# A minibinder against a MarR family regulator

The target is a MarR family transcriptional regulator from Pseudomonadota, and the binder is an 81-residue helical miniprotein. All structures and binding outcomes here come from computational prediction, and none is measured in an assay.

Target sequence: MPAFHNLSKLYARPGFLLRRAHQISAAVFEDECRSVGLTPAQFGVLSVLRASPGLDQSTLARALGFDKVTVLRVLRGLETRGLIERVPAPSSRRNLSISLSPEGLALLKQAQEPAERAYSRLMAPLDNTQQNQLVQLLQLLTAGLEDEARAPFVPPAQDTDEPRGMPGAK

Starting design: MSEEEEEIYEDFLAEMRSIGYNLSIMIRLKALQLEEPIKRRLKKAREKYKDYPEFQKYIEKMEKKLDEAVEKLEEEEAAEQ

A model of the two together, with the target as the first chain:
């Protein structure tokens, strides 16, 4: 099949493979999590807010590597469902503090088992060693190229990470 | 502190947390190839914040942490043969 020589180079490119893997990951997650009705982005936002309550919108976007448009769309969907709450942040002049509602926390807890099944399905073609290798290679790739990203990834601050006397994420 | 100064300070802290996260990945994975990308980001931060002496002190501490981590990983690699 000589017509596949150029296409086989395309289909082996990391860019193509990353896009395919992302699409498959989202589909598997949404299939397993149908009962809770969460997308991977929504699940990520709720998970970050459980671990770090009271983030402003820009800090939350950075915590997931989302651009501004993406985080706004995700938050609107979560707020419409009553899964998050927004209040004025004492440490921010213009931003709202975002936290899980009781309904959001309950839904996130319900999502734990389906999300674990989604992870297992996604990784099922790989043995334990291959799964670890995949994660390590992706961590190396993204860490090595962080300054190429248009939307920065910044994990949320921990209490010991900020200078003393700075109000906010505490 | 003015609103502009507050934003610069928050942007600096966010950038240092992001670099610190990459340093933690380098250490966990024993991935010495991450030294150069991390150094590049620290060098860019020195230039971006050249007019802020307290930020320069923080960046210097991060550079020392990087150098110490690299030395430790190089010693571990040599010991493993």
């Amino acid at each position: 099949m000589p017509a596949f020589h150029n296409l086989s180079k395309l289909y082996a490119r990391p860019g193509f493979l990353l896009r395919r893997a992302h699409q498959i990951s989202a589909a598997v997650f949404e299939d397993e999590c149908r009962s809770v009705g969460l997308t991977p982005a929504q699940f990520g936002v709720l998970s970050v807010l459980r671990a770090s309550p009271g983030l402003d919108q820009s800090t939350l976007a950075r915590a997931l590597g989302f651009d501004k448009v993406t985080v706004l769309r995700v938050l609107r969907g979560l707020e419409t469902r009553g899964l998050i709450e927004r209040v004025p942040a004492p440490s921010s002049r213009r931003n709202l503090s975002i936290s899980l509602s009781p309904e959001g926390l309950a839904l996130l807890k319900q999502a734990q088992e389906p999300a674990e099944r989604a992870y297992s399905r996604l990784m099922a073609p790989l043995d334990n060693t291959q799964q670890n290798q995949l994660v390590q290679l992706l961590q190396l790739l993204t860490a090595g190229l962080e300054d190429e990203a248009r939307a920065p990834f910044v994990p949320p601050a921990q209490d010991t990470d900020e200078p003393r006397g700075m109000p906010g994420a505490k | 502190m003015s609103e502009e100064e507050e934003e610069i300070y928050e942007d600096f802290l966010a950038e240092m947390r992001s670099i610190g996260y990459n340093l933690s990945i380098m250490i966990r994975l024993k991935a010495l190839q991450l030294e150069e990308p991390i150094k590049r980001r620290l060098k860019k931060a020195r230039e971006k914040y050249k007019d802020y002496p307290e930020f320069q002190k923080y960046i210097e501490k991060m550079e020392k942490k990087l150098d110490e981590a690299v030395e430790k990983l190089e010693e571990e690699e040599a010991a493993e043969q």

Binder helix 1 lies along the target's C-terminal tail, with Y21 against target F153 and P155, and R17 hydrogen-bonded to the backbone of target P155. Binder I25, L29 and L34 cover a target helix running through Q136, L140 and A143. On binder helix 2, R40 and K44 form salt bridges with target D147, and R41 rests alongside.

Each variant is compared with the parent, the best design so far. Substitutions are always in the binder.

## The first loop and helix 1

It is A31G that is examined first, and predicted binding improves. This loop position only grazes target L140, whether as alanine or glycine, and the salt bridge from binder E3 to target R94 disappears. The contacts do not explain the gain, though glycine may ease the turn between helices. A31G is carried forward.

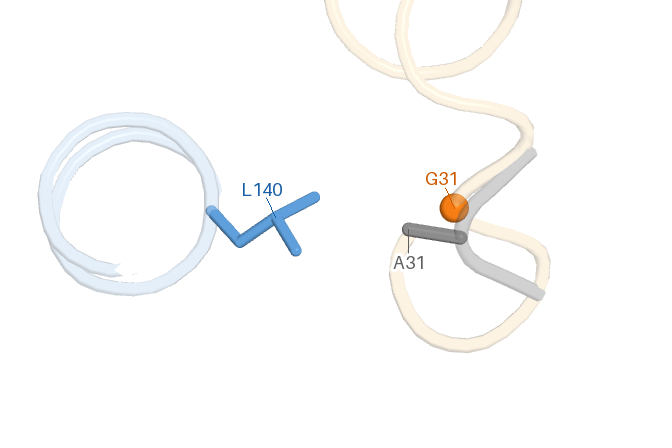
A31G beside target L140, with the old side chain in gray, the new one in orange and target residues in blue. Throughout, dashed lines are the polar contacts of just the one model drawn; the text goes by what most predictions agree on, which may be fewer bonds.

If L13K, A14W and E74R are made together, binding is predicted to improve. In helix 1, A14 reaches only target V154, whereas W14 also covers target T59 and R62, plausibly bridging the tail and the body of the target with its broad ring. Position 13 moves from target P163 to M166, and R74 in helix 3, like the glutamate before it, makes no lasting contact.

The pose shifts: binder F12 and M16 meet target M166, and binder G20 forms a backbone hydrogen bond with target D161, while binder D11 loses its salt bridge to target R62. The credit cannot be divided, and all three substitutions enter the parent.

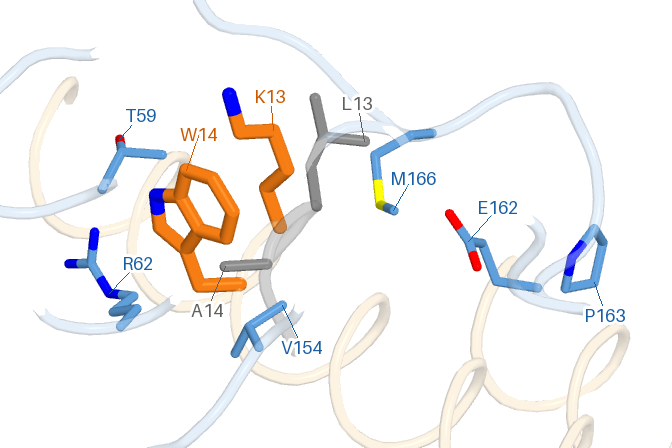
A14W and L13K with target T59, R62, V154, P163 and M166.

## Around target A143 and D147

The change is S18A with R40Q and R41K. Verdict: predicted to be strongly destabilizing for binding. Q40 gives up the salt bridge to target D147, and K41 only brushes target E146 and D147, where arginine lay against them. In helix 1, A18 settles onto target V154. A weaker hold on the acidic patch is a plausible cause, and the parent stays.

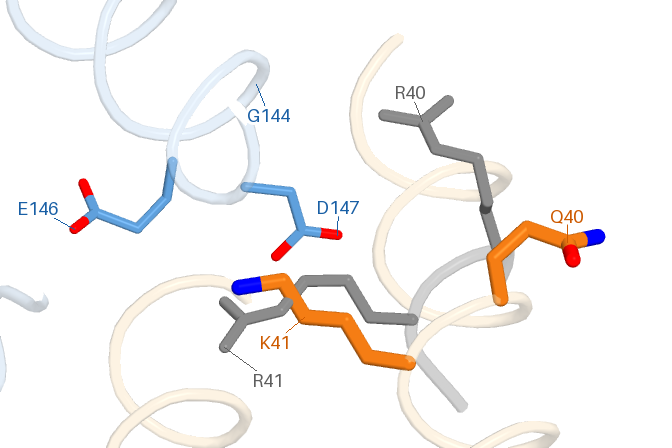
R41K and R40Q near target G144, E146 and D147.

For Y21M, N22L and K65Y together, predicted binding worsens. M21 keeps the tyrosine's contacts with target F153 and P155 and adds E146. L22 still touches target A143 but has no polar group to hydrogen-bond to its backbone as asparagine does. In helix 3, Y65 still hydrogen-bonds to target D161, though no longer to its backbone, and reaches P163. The added packing may not repay the lost backbone bonds.

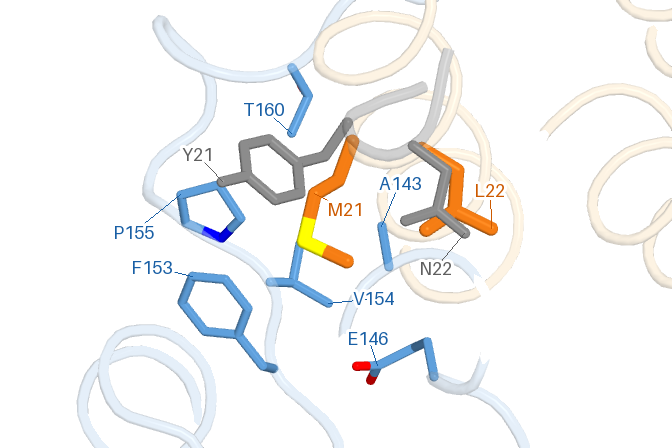
Y21M and N22L with target A143, E146, F153 and P155.

## Along the target's tail

With E3L, Y58I and K65D, binding is expected to be compromised. Y58 in helix 3 lies against target P163, G165, M166 and P167 and hydrogen-bonds to the P163 backbone; isoleucine does none of this. D65 loses target D161, as might be expected of one acid facing another. L3 swaps a salt bridge with target R94, present in this parent, for simple packing. The helix 3 losses seem the likelier cause.

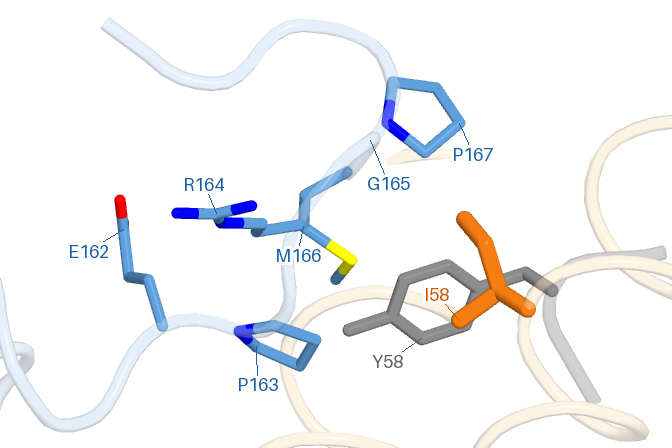
Y58I beside the target tail from E162 to P167.

The change is L23H with F55R. Verdict: destabilizing for predicted binding. H23 in helix 1 loses the leucine's contact with target D161, and R55 in helix 3 only skims target P167 and A169, where phenylalanine sat against the proline. The backbone hydrogen bonds made by binder G20 and Y58 also go, suggesting that these nonpolar side chains help seat the tail.

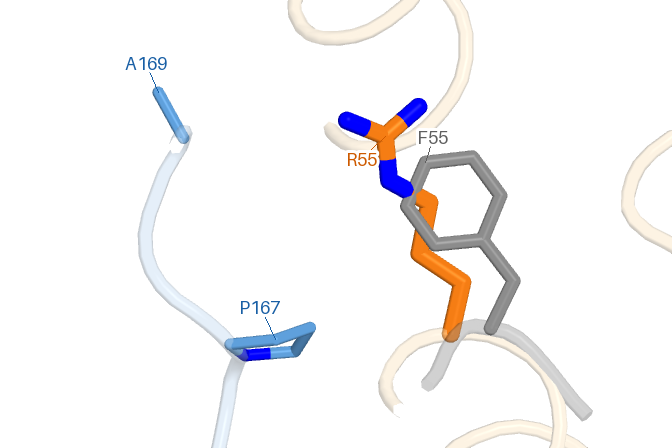
F55R near target P167 and A169.

When F12L, R28Q and R40I are combined, predicted binding worsens sharply. L12 loses the aromatic ring's contacts with target M166 and P167, and I40 cannot form a salt bridge with target D147. Q28 gives up only a marginal touch on target Q139. The pose shifts, perhaps because two separate parts of the interface loosen at once.

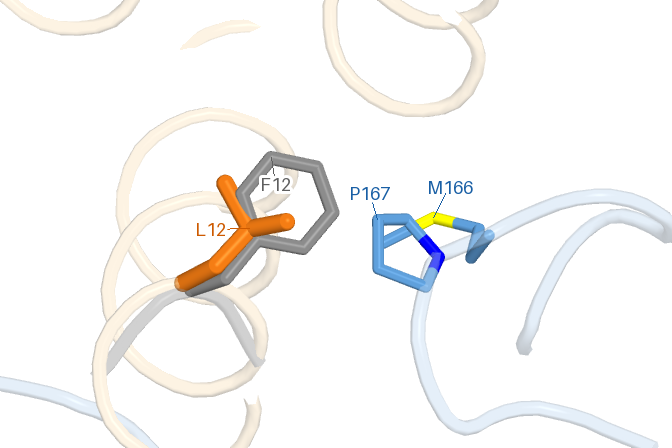
F12L beside target M166 and P167.

If Y21E is made alone, binding is predicted to be compromised. Glutamate keeps target P155 but loses F153. Binder S24 gains hydrogen bonds to target D161 while binder G20 loses its own. This substitution isolates the value of Y21, whose ring probably suits the phenylalanine and proline surface better than a charged group does.

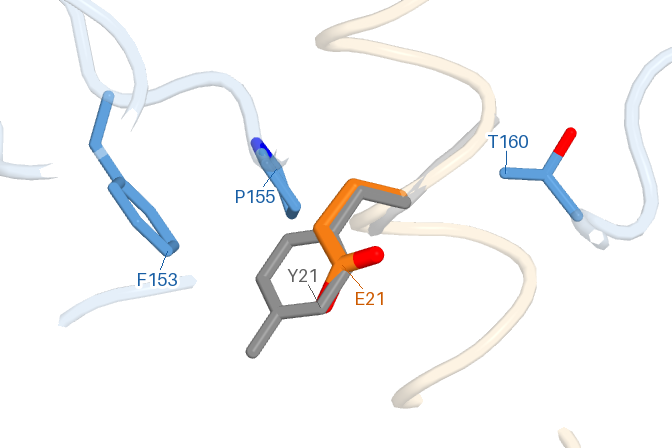
Y21E with target F153, P155 and T160.

The change is E6S, F12Q and R40T. Verdict: predicted to destabilize binding. S6 in helix 1 loses a salt bridge to target R93, T40 loses the one to target D147, and polar Q12 keeps only faint contact with target M166 and P167. Each substitution removes something, so none can be singled out.

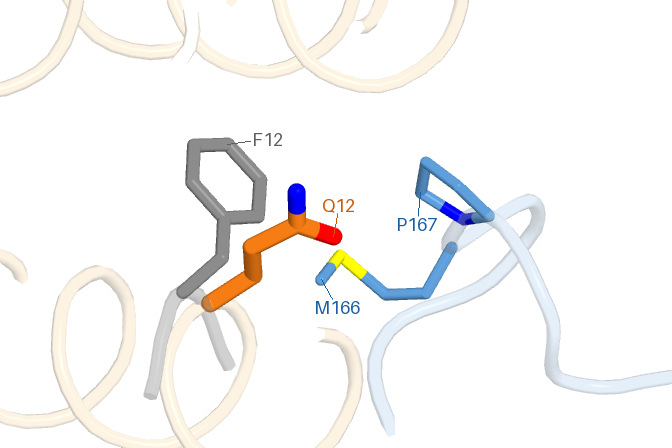
F12Q beside target M166 and P167.

## Target R62 and the end of the tail

It is W14D, G20E and R41H that come next, and predicted binding falls steeply. D14 gains a salt bridge with target R62 and keeps V154, but loses T59. E20 forfeits the backbone hydrogen bond to target D161, possibly because any side chain here crowds the tail. H41 loses target E146 and D147. The new charge pair evidently does not offset the combined losses.

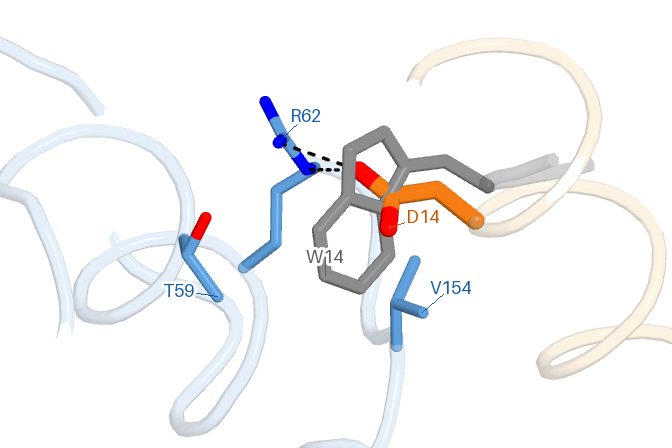
W14D with target T59, R62 and V154.

With E54D, binding is expected to be essentially untouched. Both acids rest against target P167 from helix 3, so the extra methylene of glutamate seems unimportant. The parent keeps E54.

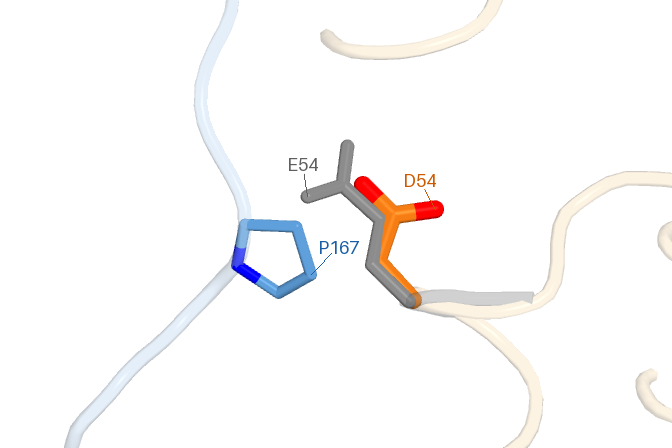
E54D beside target P167.

The change is E3G, Y9H and S18A. Verdict: strongly destabilizing for predicted binding. G3 loses the salt bridge to target R94. Y9 spans target P167, G168 and A169, whereas H9 reaches only G168. Position 18 stays at the margin of target F153 and V154. Reduced contact at the start of helix 1 may contribute, but hardly explains so large a drop.

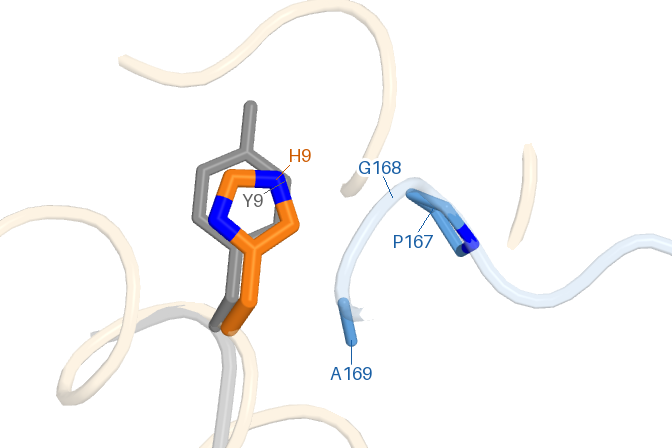
Y9H near target P167, G168 and A169.

For M1W, I25F and Y58L together, predicted binding is much worse. L58 loses the tyrosine's whole hold on the tail, hydrogen bond included. F25 moves from target A143 to Q139, and W1 leaves target A169 to graze G165 and M166. The pose shifts. Both aliphatic replacements at binder position 58 lose the tail, suggesting a need for tyrosine's reach and hydroxyl, though neither is tested alone.

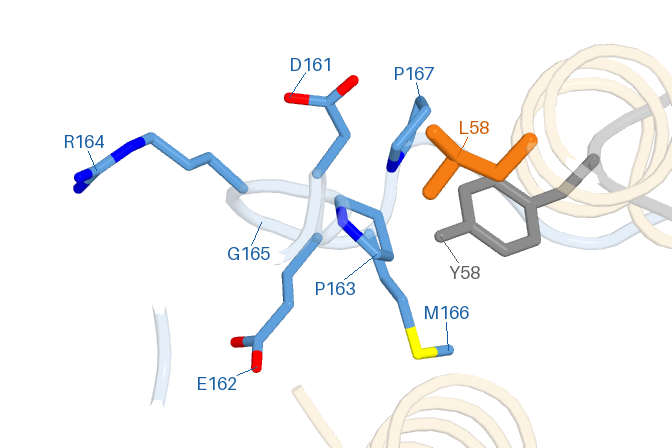
Y58L beside the target tail from D161 to P167.

If F12Q and R17L are made, binding is predicted to be compromised. Q12 has no persistent contact with the target. L17 cannot supply arginine's hydrogen bond to the backbone of target P155 and barely reaches V154. Binder M16, G20 and L23 also lose contacts with the tail, which may be loosening along helix 1.

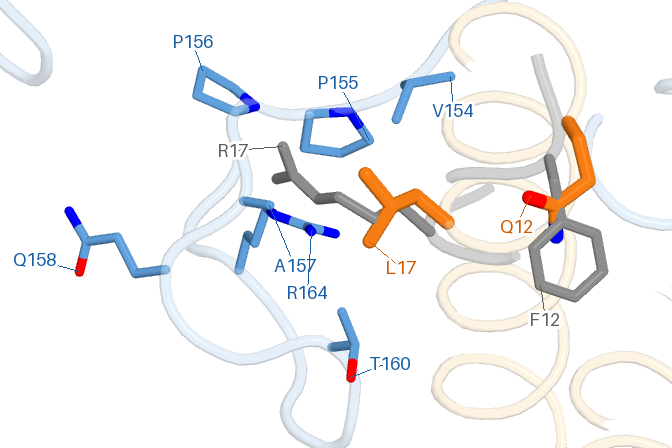
R17L and F12Q, with the target tail around V154, P155 and T160.

The change is Y9L, K13R and E54D. Verdict: about neutral for predicted binding. L9 keeps target P167 but loses G168 and A169, and D54 now only grazes P167. R13 keeps target M166 and adds a hydrogen bond to the P167 backbone. Gains and losses may cancel, and tyrosine appears dispensable at position 9 in this setting. The parent is unchanged.

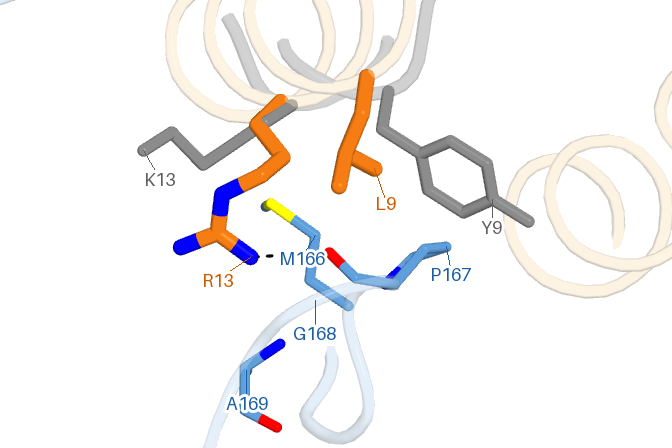
Y9L and K13R along target M166 to A169.

## The acidic patch and its neighbors

It is N22T with K44R that is examined here, and predicted binding improves. T22 keeps both the packing and the backbone hydrogen bond to target A143, and R44 keeps the salt bridge to target D147. Elsewhere, binder R17 adds target A157 and E162, and binder Y21 adds A143, while binder L34 loses A143 and R41 loses E146. The substituted positions keep their partners, so subtler seating may explain the gain. Both substitutions enter the parent.

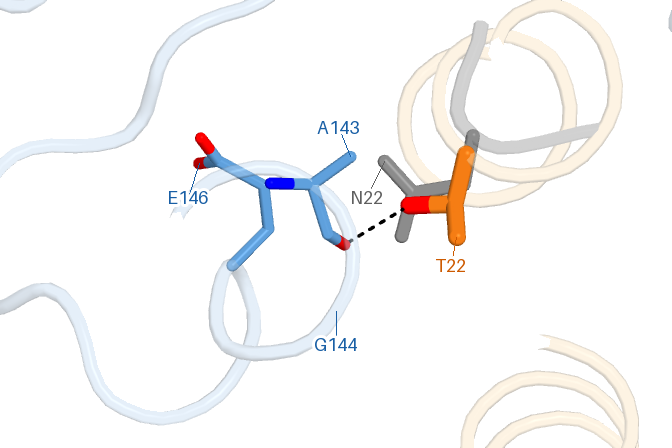
N22T with target A143, G144 and E146.

With W14A, R44K and F55Y, binding is expected to be compromised. A14 still meets target R62 and V154 but loses T59. K44 retains the salt bridge to target D147, and Y55 stays on target P167. Binder R17 and G20 lose their hydrogen bonds to the tail backbone. The result fits a role for the large ring at position 14, although position 44 also reverts.

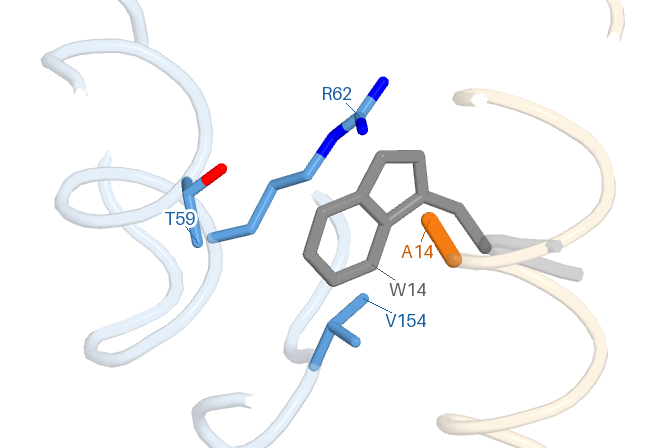
W14A with target T59, R62 and V154.

## What the target wants

The best design carries L13K, A14W, N22T, A31G, K44R and E74R. Its predicted binding is far better than that of the starting design, and its interface is modelled with confidence.

Final design: MSEEEEEIYEDFKWEMRSIGYTLSIMIRLKGLQLEEPIKRRLKRAREKYKDYPEFQKYIEKMEKKLDEAVEKLREEEAAEQ

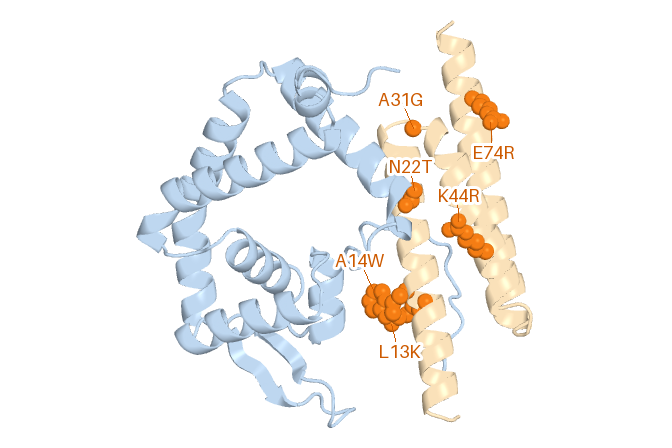
The final complex, with the target in pale blue, the binder in pale orange and the side chains that differ from the start as orange spheres.

The predictions favor a binder that cradles the target's tail between helices 1 and 3. Aromatic side chains carry much of this: binder Y21 on target F153 and P155, W14 across target T59, R62 and V154, and F12, F55 and Y58 around target P163 to P167. Hydrogen bonds to the tail backbone come from binder R17, G20, S24, Y58, K61 and K65.

At the target helix, the predictions favor nonpolar binder residues at 25, 29 and 34 over target L140 and its neighbors, and a small hydrogen-bond donor at 22 for target A143. Arginines at binder 41 and 44 face target D147. R40 is also worth keeping, since every variant replacing it fares worse, although it has no steady contact in the final model.

The predictions disfavor an acid at binder position 21, and also variants that shrink the rings at 12, 14 or 58, add a side chain at 20, or remove positive charge at 17, 40, 41 or 65. Positions 9 and 54 look more forgiving. Only A31G, Y21E and E54D are tested alone, so the other preferences are inferred from combined substitutions.